The binder covers a largely nonpolar surface of an ERCC4 domain-containing protein from Thermofilum pendens, where strands, a short helix and neighbouring loops meet. It is a 67-residue minibinder that lays two helices across this patch. All structures and outcomes here are model predictions, untested by experiment.

Target sequence: MVAVKIDLEELARAVNWRGKRADYLLVGEGAVAVVEETERAKIDDVRKLESTVEALLRGPLAAAVPGLCNPFRIVAVLHSKRGVDSMVYRELMSQTRKRGVVYRAANCQQQLERVLREHGFSESSAAPPNAD

Starting binder sequence: NFLLRLLRKSIQRLKRFSSSDEFRAVAAFAILMIRQLRKRFAGNKKLRRELKELAREARRVIRRRRR

Modelled complex:
């Protein structure tokens, strides 16, 4: 599916939201990906994903993204360039799987793109902009 | 085009919301989406024209509600 990439820092600032948040959203037809990118994943990065998912479901972002009330999926991805140690991975996978929400890990850009593709996002949606 | 339909839907939601918090959230999303779509549609004259019309409509709605 084709999606638009939304910077969460900019969105949060515009709506005066000060909670923990991931880096960006990919908003597509019937699905939203929540992506946190970091060099070395920590437990706090899992909480950033969790907080962002809650903001989309019941919080300040719920009104912003059209189509969240229809059948949709949320894929929360922790992308760690240096990998995810077993403690952080266990915390990520221990998150309760709510209906339509899954948590995934990615250890490199190629794996991030594969994970997103598995959930229906196209490669152009996941790739960073050439200039940005 | 799905992305243009998504943007159009967001603009229609702007016209419907009366709460300033909800309006601000939808407006922020629409503005960010327009910015991203300008980059994506840079090579397509038809999509740029359609985006320009939607961006103009969004701006009118936002200016009417903002102080």
């Amino acid at each position: 599916m084709v999606a638009v990439k939304i910077d969460l820092e900019e969105l949060a600032r515009a709506v005066n939201w000060r909670g923990k948040r991931a880096d960006y959203l990919l908003v597509g037809e019937g699905a939203v990906a929540v992506v946190e990118e970091t060099e070395r994943a920590k437990i706090d990065d899992v909480r950033k994903l969790e907080s962002t998912v809650e903001a989309l479901l019941r919080g300040p972002l719920a009104a912003a993204v059209p189509g969240l009330c229809n059948p949709f999926r949320i894929v929360a991805v922790l992308h760690s360039k240096r990998g995810v140690d077993s403690m952080v991975y266990r915390e990520l996978m221990s998150q309760t799987r709510k209906r339509g929400v899954v948590y995934r890990a990615a250890n490199c850009q190629q794996q991030l793109e594969r994970v997103l593709r598995e959930h229906g996002f196209s490669e152009s949606s996941a790739a960073p902009p050439n200039a940005d | 085009n799905f992305l243009l339909r998504l943007l159009r839907k967001s603009i229609q939601r702007l016209k419907r919301f009366s709460s300033s918090d909800e309006f601000r959230a939808v407006a922020a999303f629409a503005i960010l989406m327009i910015r991203q779509l300008r980059k994506r549609f840079a090579g397509n004259k038809k999509l740029r024209r359609e985006l320009k019309e939607l961006a103009r409509e969004a701006r009118r709605v936002i200016r009417r509600r903002r102080r």

The binder's first helix runs past the target's Val2, Ala3, Gly28, Glu29 and Pro66. Its second lies over the target's Val4, Ile6, Glu10, Leu11, Val27 and the loop from Ala63 to Pro66. Each mutation is made in the binder and judged against the best design so far.

## Variant 1: Glu22Asp

The predicted verdict on glutamate 22 to aspartate is improved binding. This residue of the second helix rests against the target's Ala63 both before and after. The mutation keeps the negative charge and shortens the side chain by a methylene, but the contacts do not explain the gain. Asp22 is carried forward.

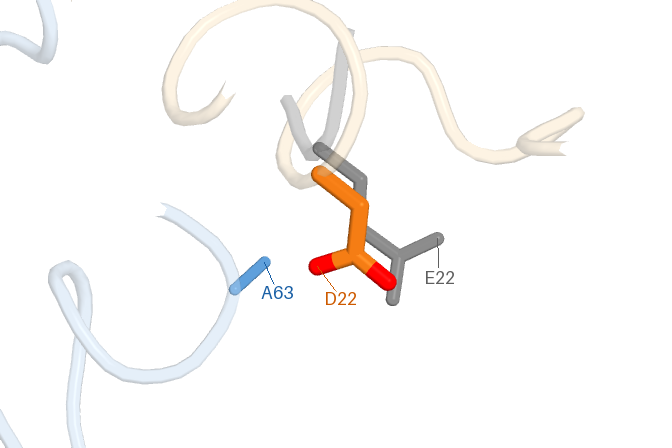
Glu22Asp beside the target's Ala63, with the old side chain in gray, the new one in orange and target residues in blue. These views use one predicted model apiece and draw its polar contacts as dashes; some don't hold up in repeat predictions, and the text doesn't count them.

## Variant 2: Ala25Lys

Changing alanine 25 to lysine gives a weaker predicted binder. In the second helix, the alanine sits against the target's Ala64, and lysine extends to Val15 and Pro60 as well. However, the binder's Lys9, Arg24 and Val26 lose contact with the target's Pro66, Ala14 and Ala63, respectively. A long, charged side chain probably unsettles the fit in this nonpolar spot, and Ala25 stays.

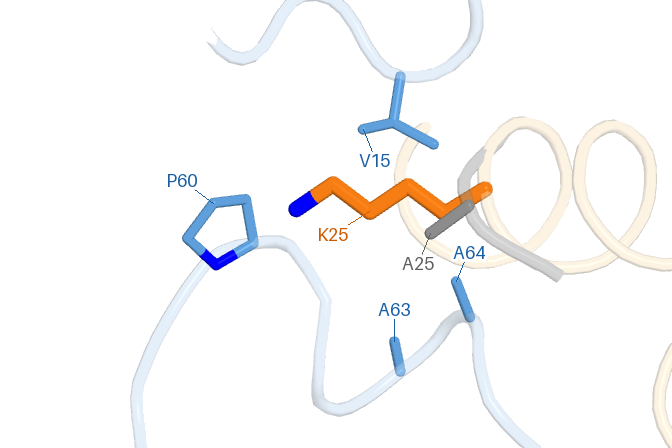
Ala25Lys with the target's Val15, Pro60, Ala63 and Ala64.

## Variant 3: Lys9Ala

What lysine 9 to alanine does to predicted binding is essentially nothing. The lysine leans from the first helix onto the target's Pro66, which alanine only grazes, while the binder's Leu3 picks up the target's Val4. The lysine's contact appears dispensable, but with no gain the mutation is not kept.

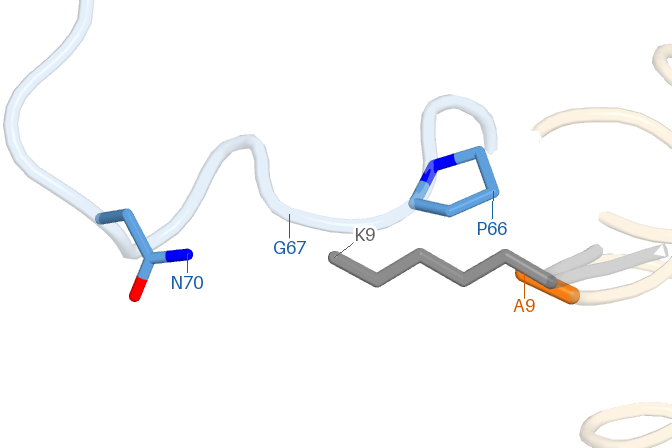
Lys9Ala near the target's Pro66, Gly67 and Asn70.

## Variant 4: Met33Gln

Here methionine 33 to glutamine is examined, and modelled binding is about the same. Methionine, in the second helix, lies against the target's Val4. The more polar glutamine just brushes Val4 and Ile6, and the binder's Arg24 and Ala25 slip off the target's Ala14 and Ala64. These contacts seem to bear little load. Met33 is retained.

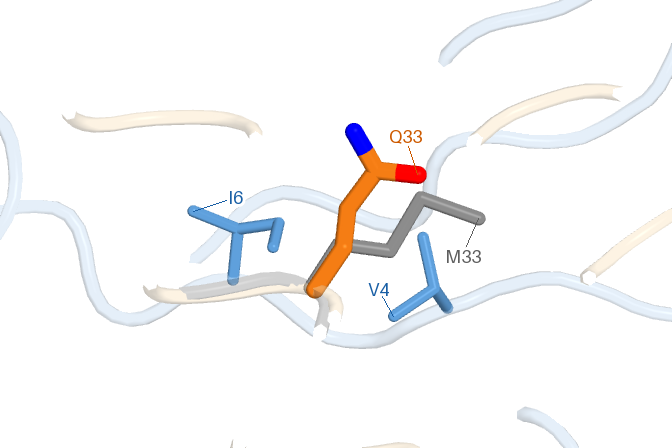
Met33Gln with the target's Val4 and Ile6.

## Variant 5: Phe29Arg

In silico, affinity declines sharply with phenylalanine 29 to arginine. The ring projects from the second helix into a hydrophobic hollow lined by the target's Ile6, Val27, Ala64 and Pro66. With arginine, no reliable bound arrangement emerges, so new contacts cannot be described. The likely cause is the exchange of a well-fitted ring for a charge that is costly to bury. Phe29 stays.

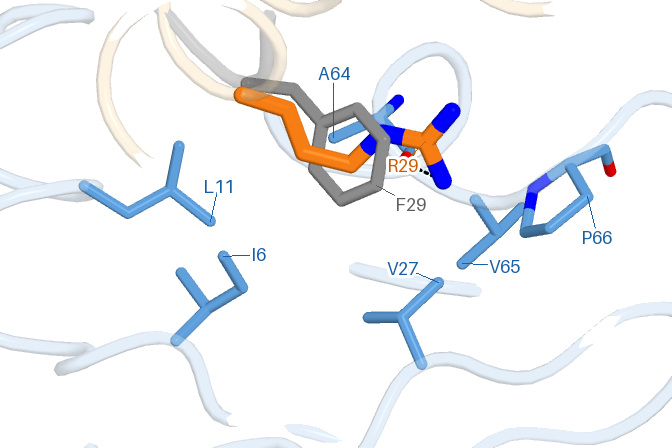
Phe29Arg with the target's Ile6, Leu11, Val27, Ala64, Val65 and Pro66.

## Variant 6: Phe29Pro

With phenylalanine 29 to proline, the design is expected to bind far worse. Of the ring's partners, proline keeps only Ala64. The binder's Leu6, Lys9 and Arg13 all leave the target's Pro66, and new contacts from its Arg13 to the target's Gly67 and from its Arg24 to the target's Ala14 backbone do not compensate. Proline is uncharged, so leaving the hollow unfilled is probably costly in itself, though it may also distort the helix. The mutation is discarded.

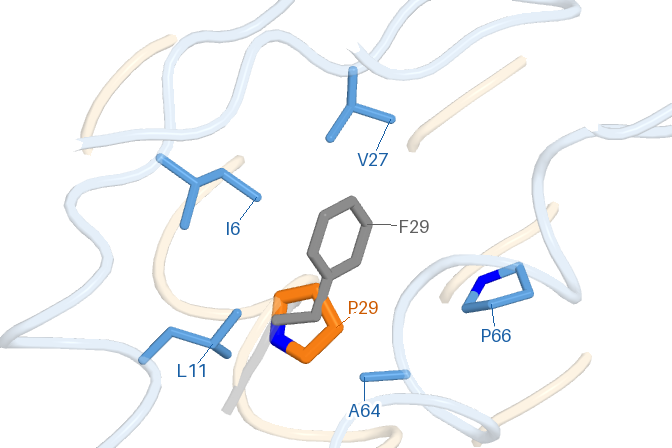
Phe29Pro with the target's Ile6, Leu11, Val27, Ala64 and Pro66.

## Variant 7: Asp22Lys

The computed verdict on aspartate 22 to lysine is unchanged binding. Lysine still meets the target's Ala63, which the binder's Ala25 now touches too, while the binder's Arg24 loses the target's Val15. Since reversing the charge is tolerated, this position seems not to depend on electrostatic pairing. Asp22 remains.

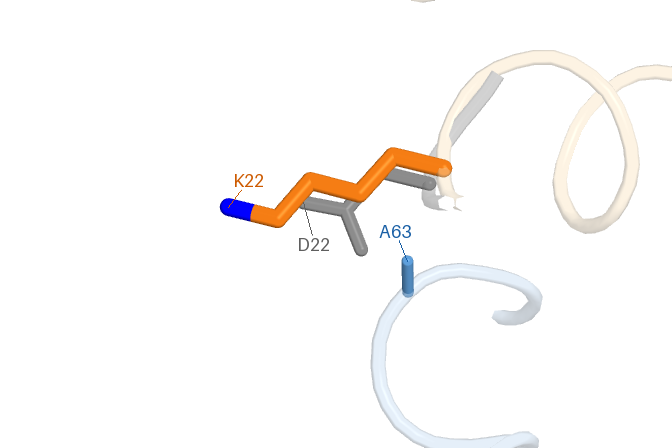
Asp22Lys beside the target's Ala63.

## Variant 8: Ala28Ile

Mutating alanine 28 to isoleucine gives a much weaker predicted binder. The alanine, in the second helix, lies just at the reach of the target's Leu11, Ala14 and Val15. Isoleucine presses on Ala14, and the binder's Arg24 loses its hold on both Ala14 and Val15. Although nonpolar like its surroundings, the branched side chain probably wedges the two helices apart. Ala28 is kept.

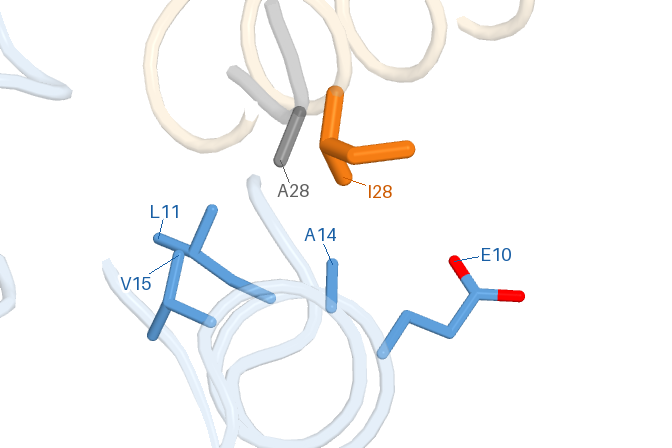
Ala28Ile facing the target's Glu10, Leu11, Ala14 and Val15.

## Variant 9: Asp22Asn

Changing aspartate 22 to asparagine does essentially nothing to modelled binding. The neutral amide keeps the contact with the target's Ala63, and the binder's Arg24 loses the target's Ala14. Aspartate, lysine and asparagine thus perform alike, so neither charge nor length alone accounts for the earlier gain over glutamate. Asp22 stays.

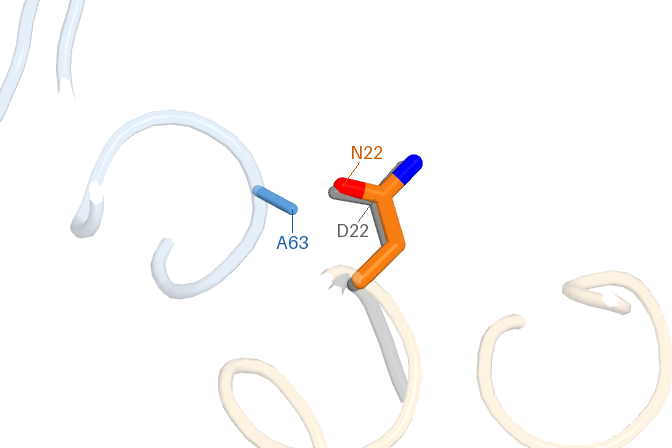
Asp22Asn beside the target's Ala63.

## Variant 10: Phe2Ser

Here phenylalanine 2 becomes serine, and predicted binding is enhanced. At the start of the first helix, the ring covers the target's Gly28 and Glu29, whereas serine touches only Glu29. The binder's Arg5 now reaches the target's Glu29, and its Leu6 settles on the target's Val27 and Gly28. Removing the ring apparently lets these neighbours move in. Ser2 is carried forward.

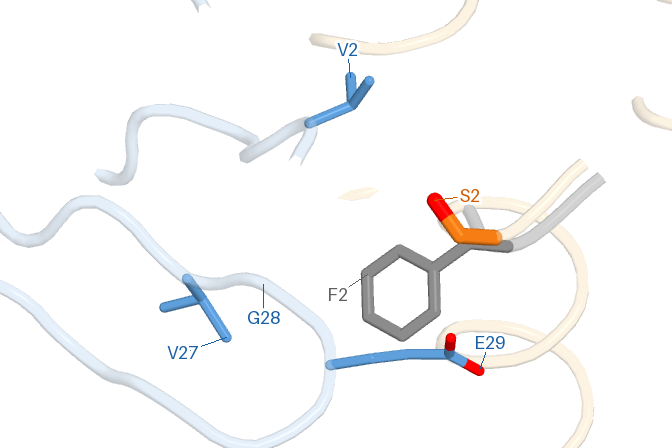
Phe2Ser with the target's Val2, Val27, Gly28 and Glu29.

## Variant 11: Arg13Lys

In silico, affinity with arginine 13 to lysine is on par with the best design so far. From the first helix, arginine donates a hydrogen bond to the backbone of the target's Ala63 and lies against Pro66. Lysine keeps the bond but gives up Pro66, suggesting that either long, basic donor can serve. Arg13 is retained.

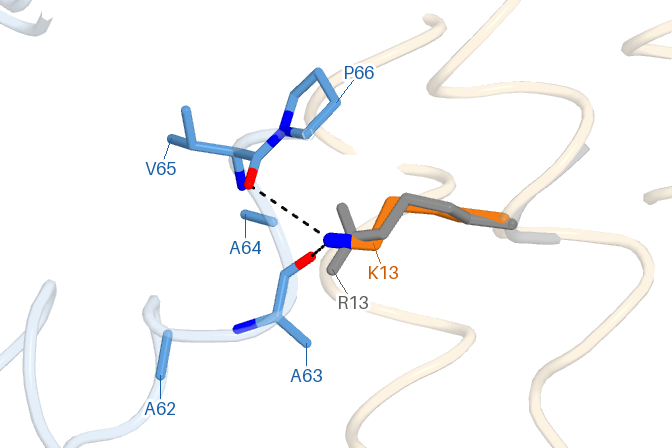
Arg13Lys along the target's loop from Ala62 to Pro66.

## Variant 12: Phe29Asp

With phenylalanine 29 to aspartate, the design is expected to bind far worse. The ring's packing with the target's Ile6, Val27, Ala64, Val65 and Pro66 is forfeited, and the model cannot place the variant with confidence. A short carboxylate is unlikely to fill this hollow or find a polar partner in it. All three replacements point to a need for nonpolar bulk, and Phe29 stays.

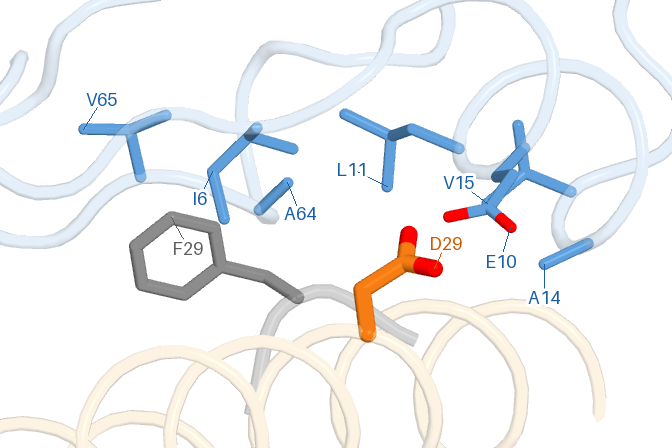
Phe29Asp, laid onto the earlier design's pose, with the target's Ile6, Glu10, Leu11, Ala14, Val15, Ala64 and Val65.

## Variant 13: Leu37Phe

The predicted verdict on leucine 37 to phenylalanine is reduced binding. Leucine, in the second helix, scarcely reaches the target's Val4, while the ring rests on it. The binder's Gln36 gains a hydrogen bond to the target's Lys5 backbone, and its Ala28 meets the target's Ala14. The binder's Leu6, however, trades the target's Pro66 for Glu29. The added bulk may shift the binder from a better seat, though the contacts leave this uncertain. Leu37 is kept.

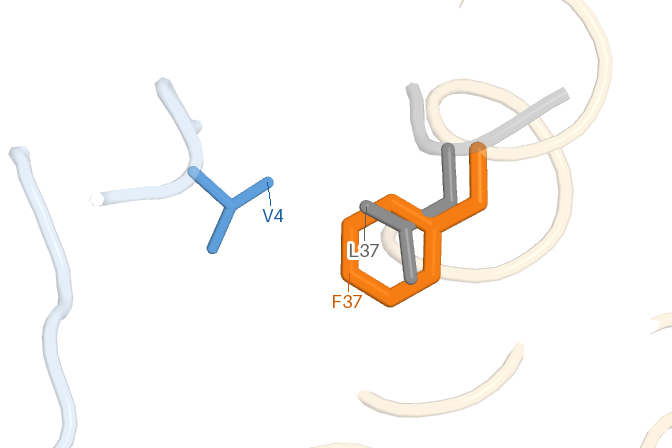
Leu37Phe beside the target's Val4.

## Variant 14: Arg40Glu

Replacing arginine 40 with glutamate gives an equally effective binder in the model. This arginine of the second helix donates a hydrogen bond to the backbone of the target's Ala3 and forms a salt bridge with Glu123. Glutamate makes neither and lies against the target's Ala126. Polar interactions at an interface's rim compete with water, which may be why they add so little. Arg40 remains.

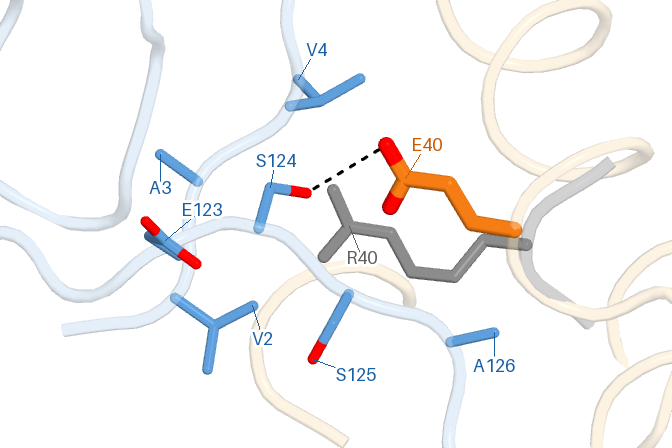
Arg40Glu between the target's Val2 to Val4 and Glu123 to Ala126.

## Variant 15: Val26Ala

What valine 26 to alanine does to predicted binding is improve it. Valine bears on the target's Ala63 from the second helix, while alanine only skims Ala63 and Ala64. The binder's Arg13 gains a hydrogen bond to the target's Ala64 backbone and its Ala25 meets the target's Ala63, although its Ser2 drifts from the target's Glu29. The smaller side chain plausibly lets the loop nestle closer, and alanine also suits a helix better. Ala26 is carried forward.

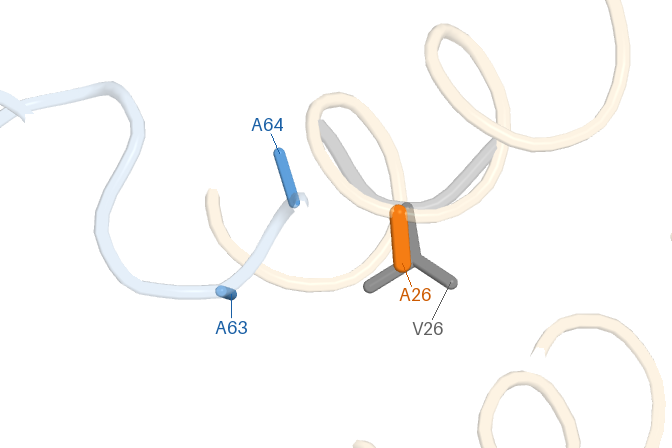
Val26Ala with the target's Ala63 and Ala64.

## Variant 16: Ser2Phe

Here serine 2 returns to phenylalanine, and computed binding is diminished. Serine hardly touches the target's Val2 and Glu29, while the ring again covers Gly28 and Glu29. The binder's Arg5 loses its packing and salt bridge with the target's Glu29, and its Leu6 leaves the target's Val27. The reversal supports the inference that the ring obstructs more useful contacts. Ser2 stays.

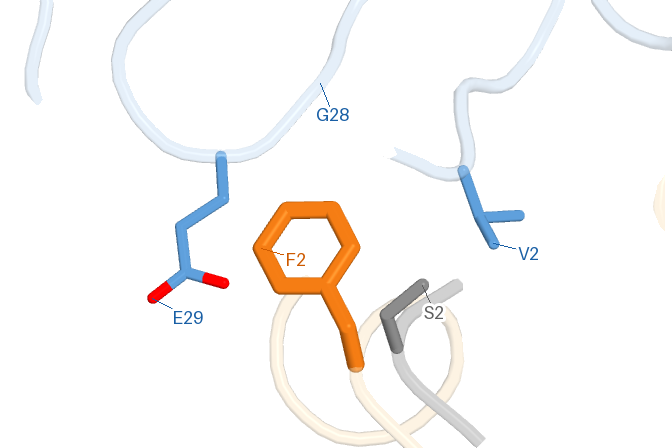
Ser2Phe with the target's Val2, Gly28 and Glu29.

## Variant 17: Arg40Phe

In silico, affinity declines with arginine 40 to phenylalanine. The hydrogen bond to the target's Ala3 backbone gives way to packing on Ser125, Ala126 and Pro129. Glutamate loses that bond without penalty, so its loss is an unlikely explanation on its own. This rim position may simply suit a polar side chain better than an aromatic one. Arg40 is retained.

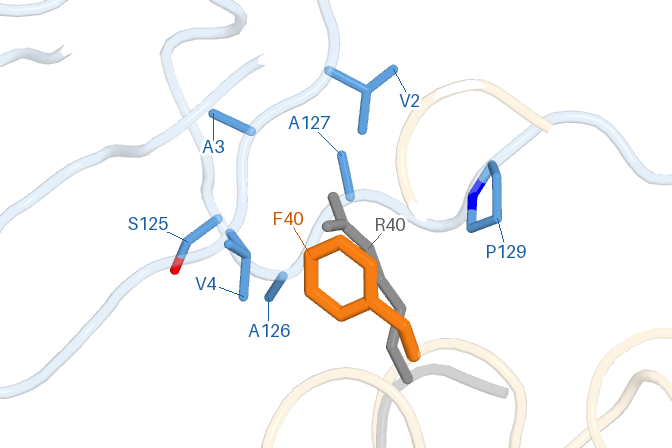
Arg40Phe with the target's Val2 to Val4, Ser125 to Ala127 and Pro129.

## What the target asks of a binder

The best design overall is variant 15, which combines Phe2Ser, Glu22Asp and Val26Ala. It is predicted to bind far better than the starting design, with a confidently modelled interface.

Final binder sequence: NSLLRLLRKSIQRLKRFSSSDDFRAAAAFAILMIRQLRKRFAGNKKLRRELKELAREARRVIRRRRR

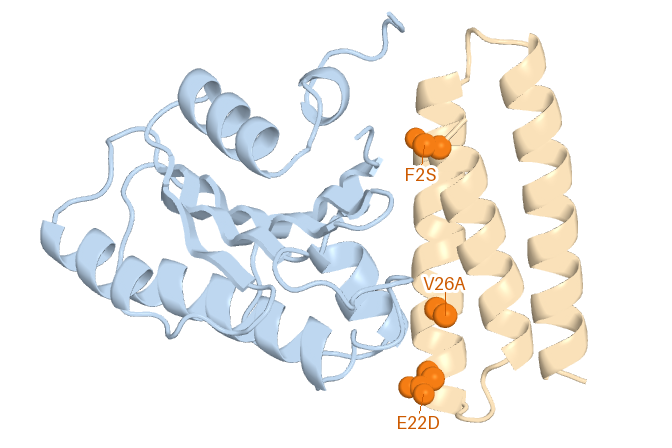
The final complex, with the target in pale blue, the binder in pale orange and the side chains that differ from the start as orange spheres.

The predictions favor a large nonpolar anchor at binder position 29, with phenylalanine filling the hollow formed by the target's Ile6, Val27 and Ala64 to Pro66. The binder's Leu3, Leu6 and Leu32 extend this packing, and its Arg35 pairs with the target's Glu10, though these positions are not varied.

Around the anchor, the predictions favor small side chains. Alanines at binder positions 25, 26 and 28 appear to permit a close approach, and serine at 2 leaves room for the binder's Arg5 and Leu6 to engage the target's Val27 to Glu29. At binder position 13, arginine or lysine can bond to the backbone of the target's Ala63. Positions 9, 22, 33 and 40 are more tolerant, although aspartate is preferred to glutamate at 22.

The changes to avoid, by these predictions, are a charge or proline at binder position 29, larger side chains at 25, 26 and 28, and phenylalanine at 2, 37 or 40. On this surface, a side chain that touches more of the target often does so at its neighbours' expense.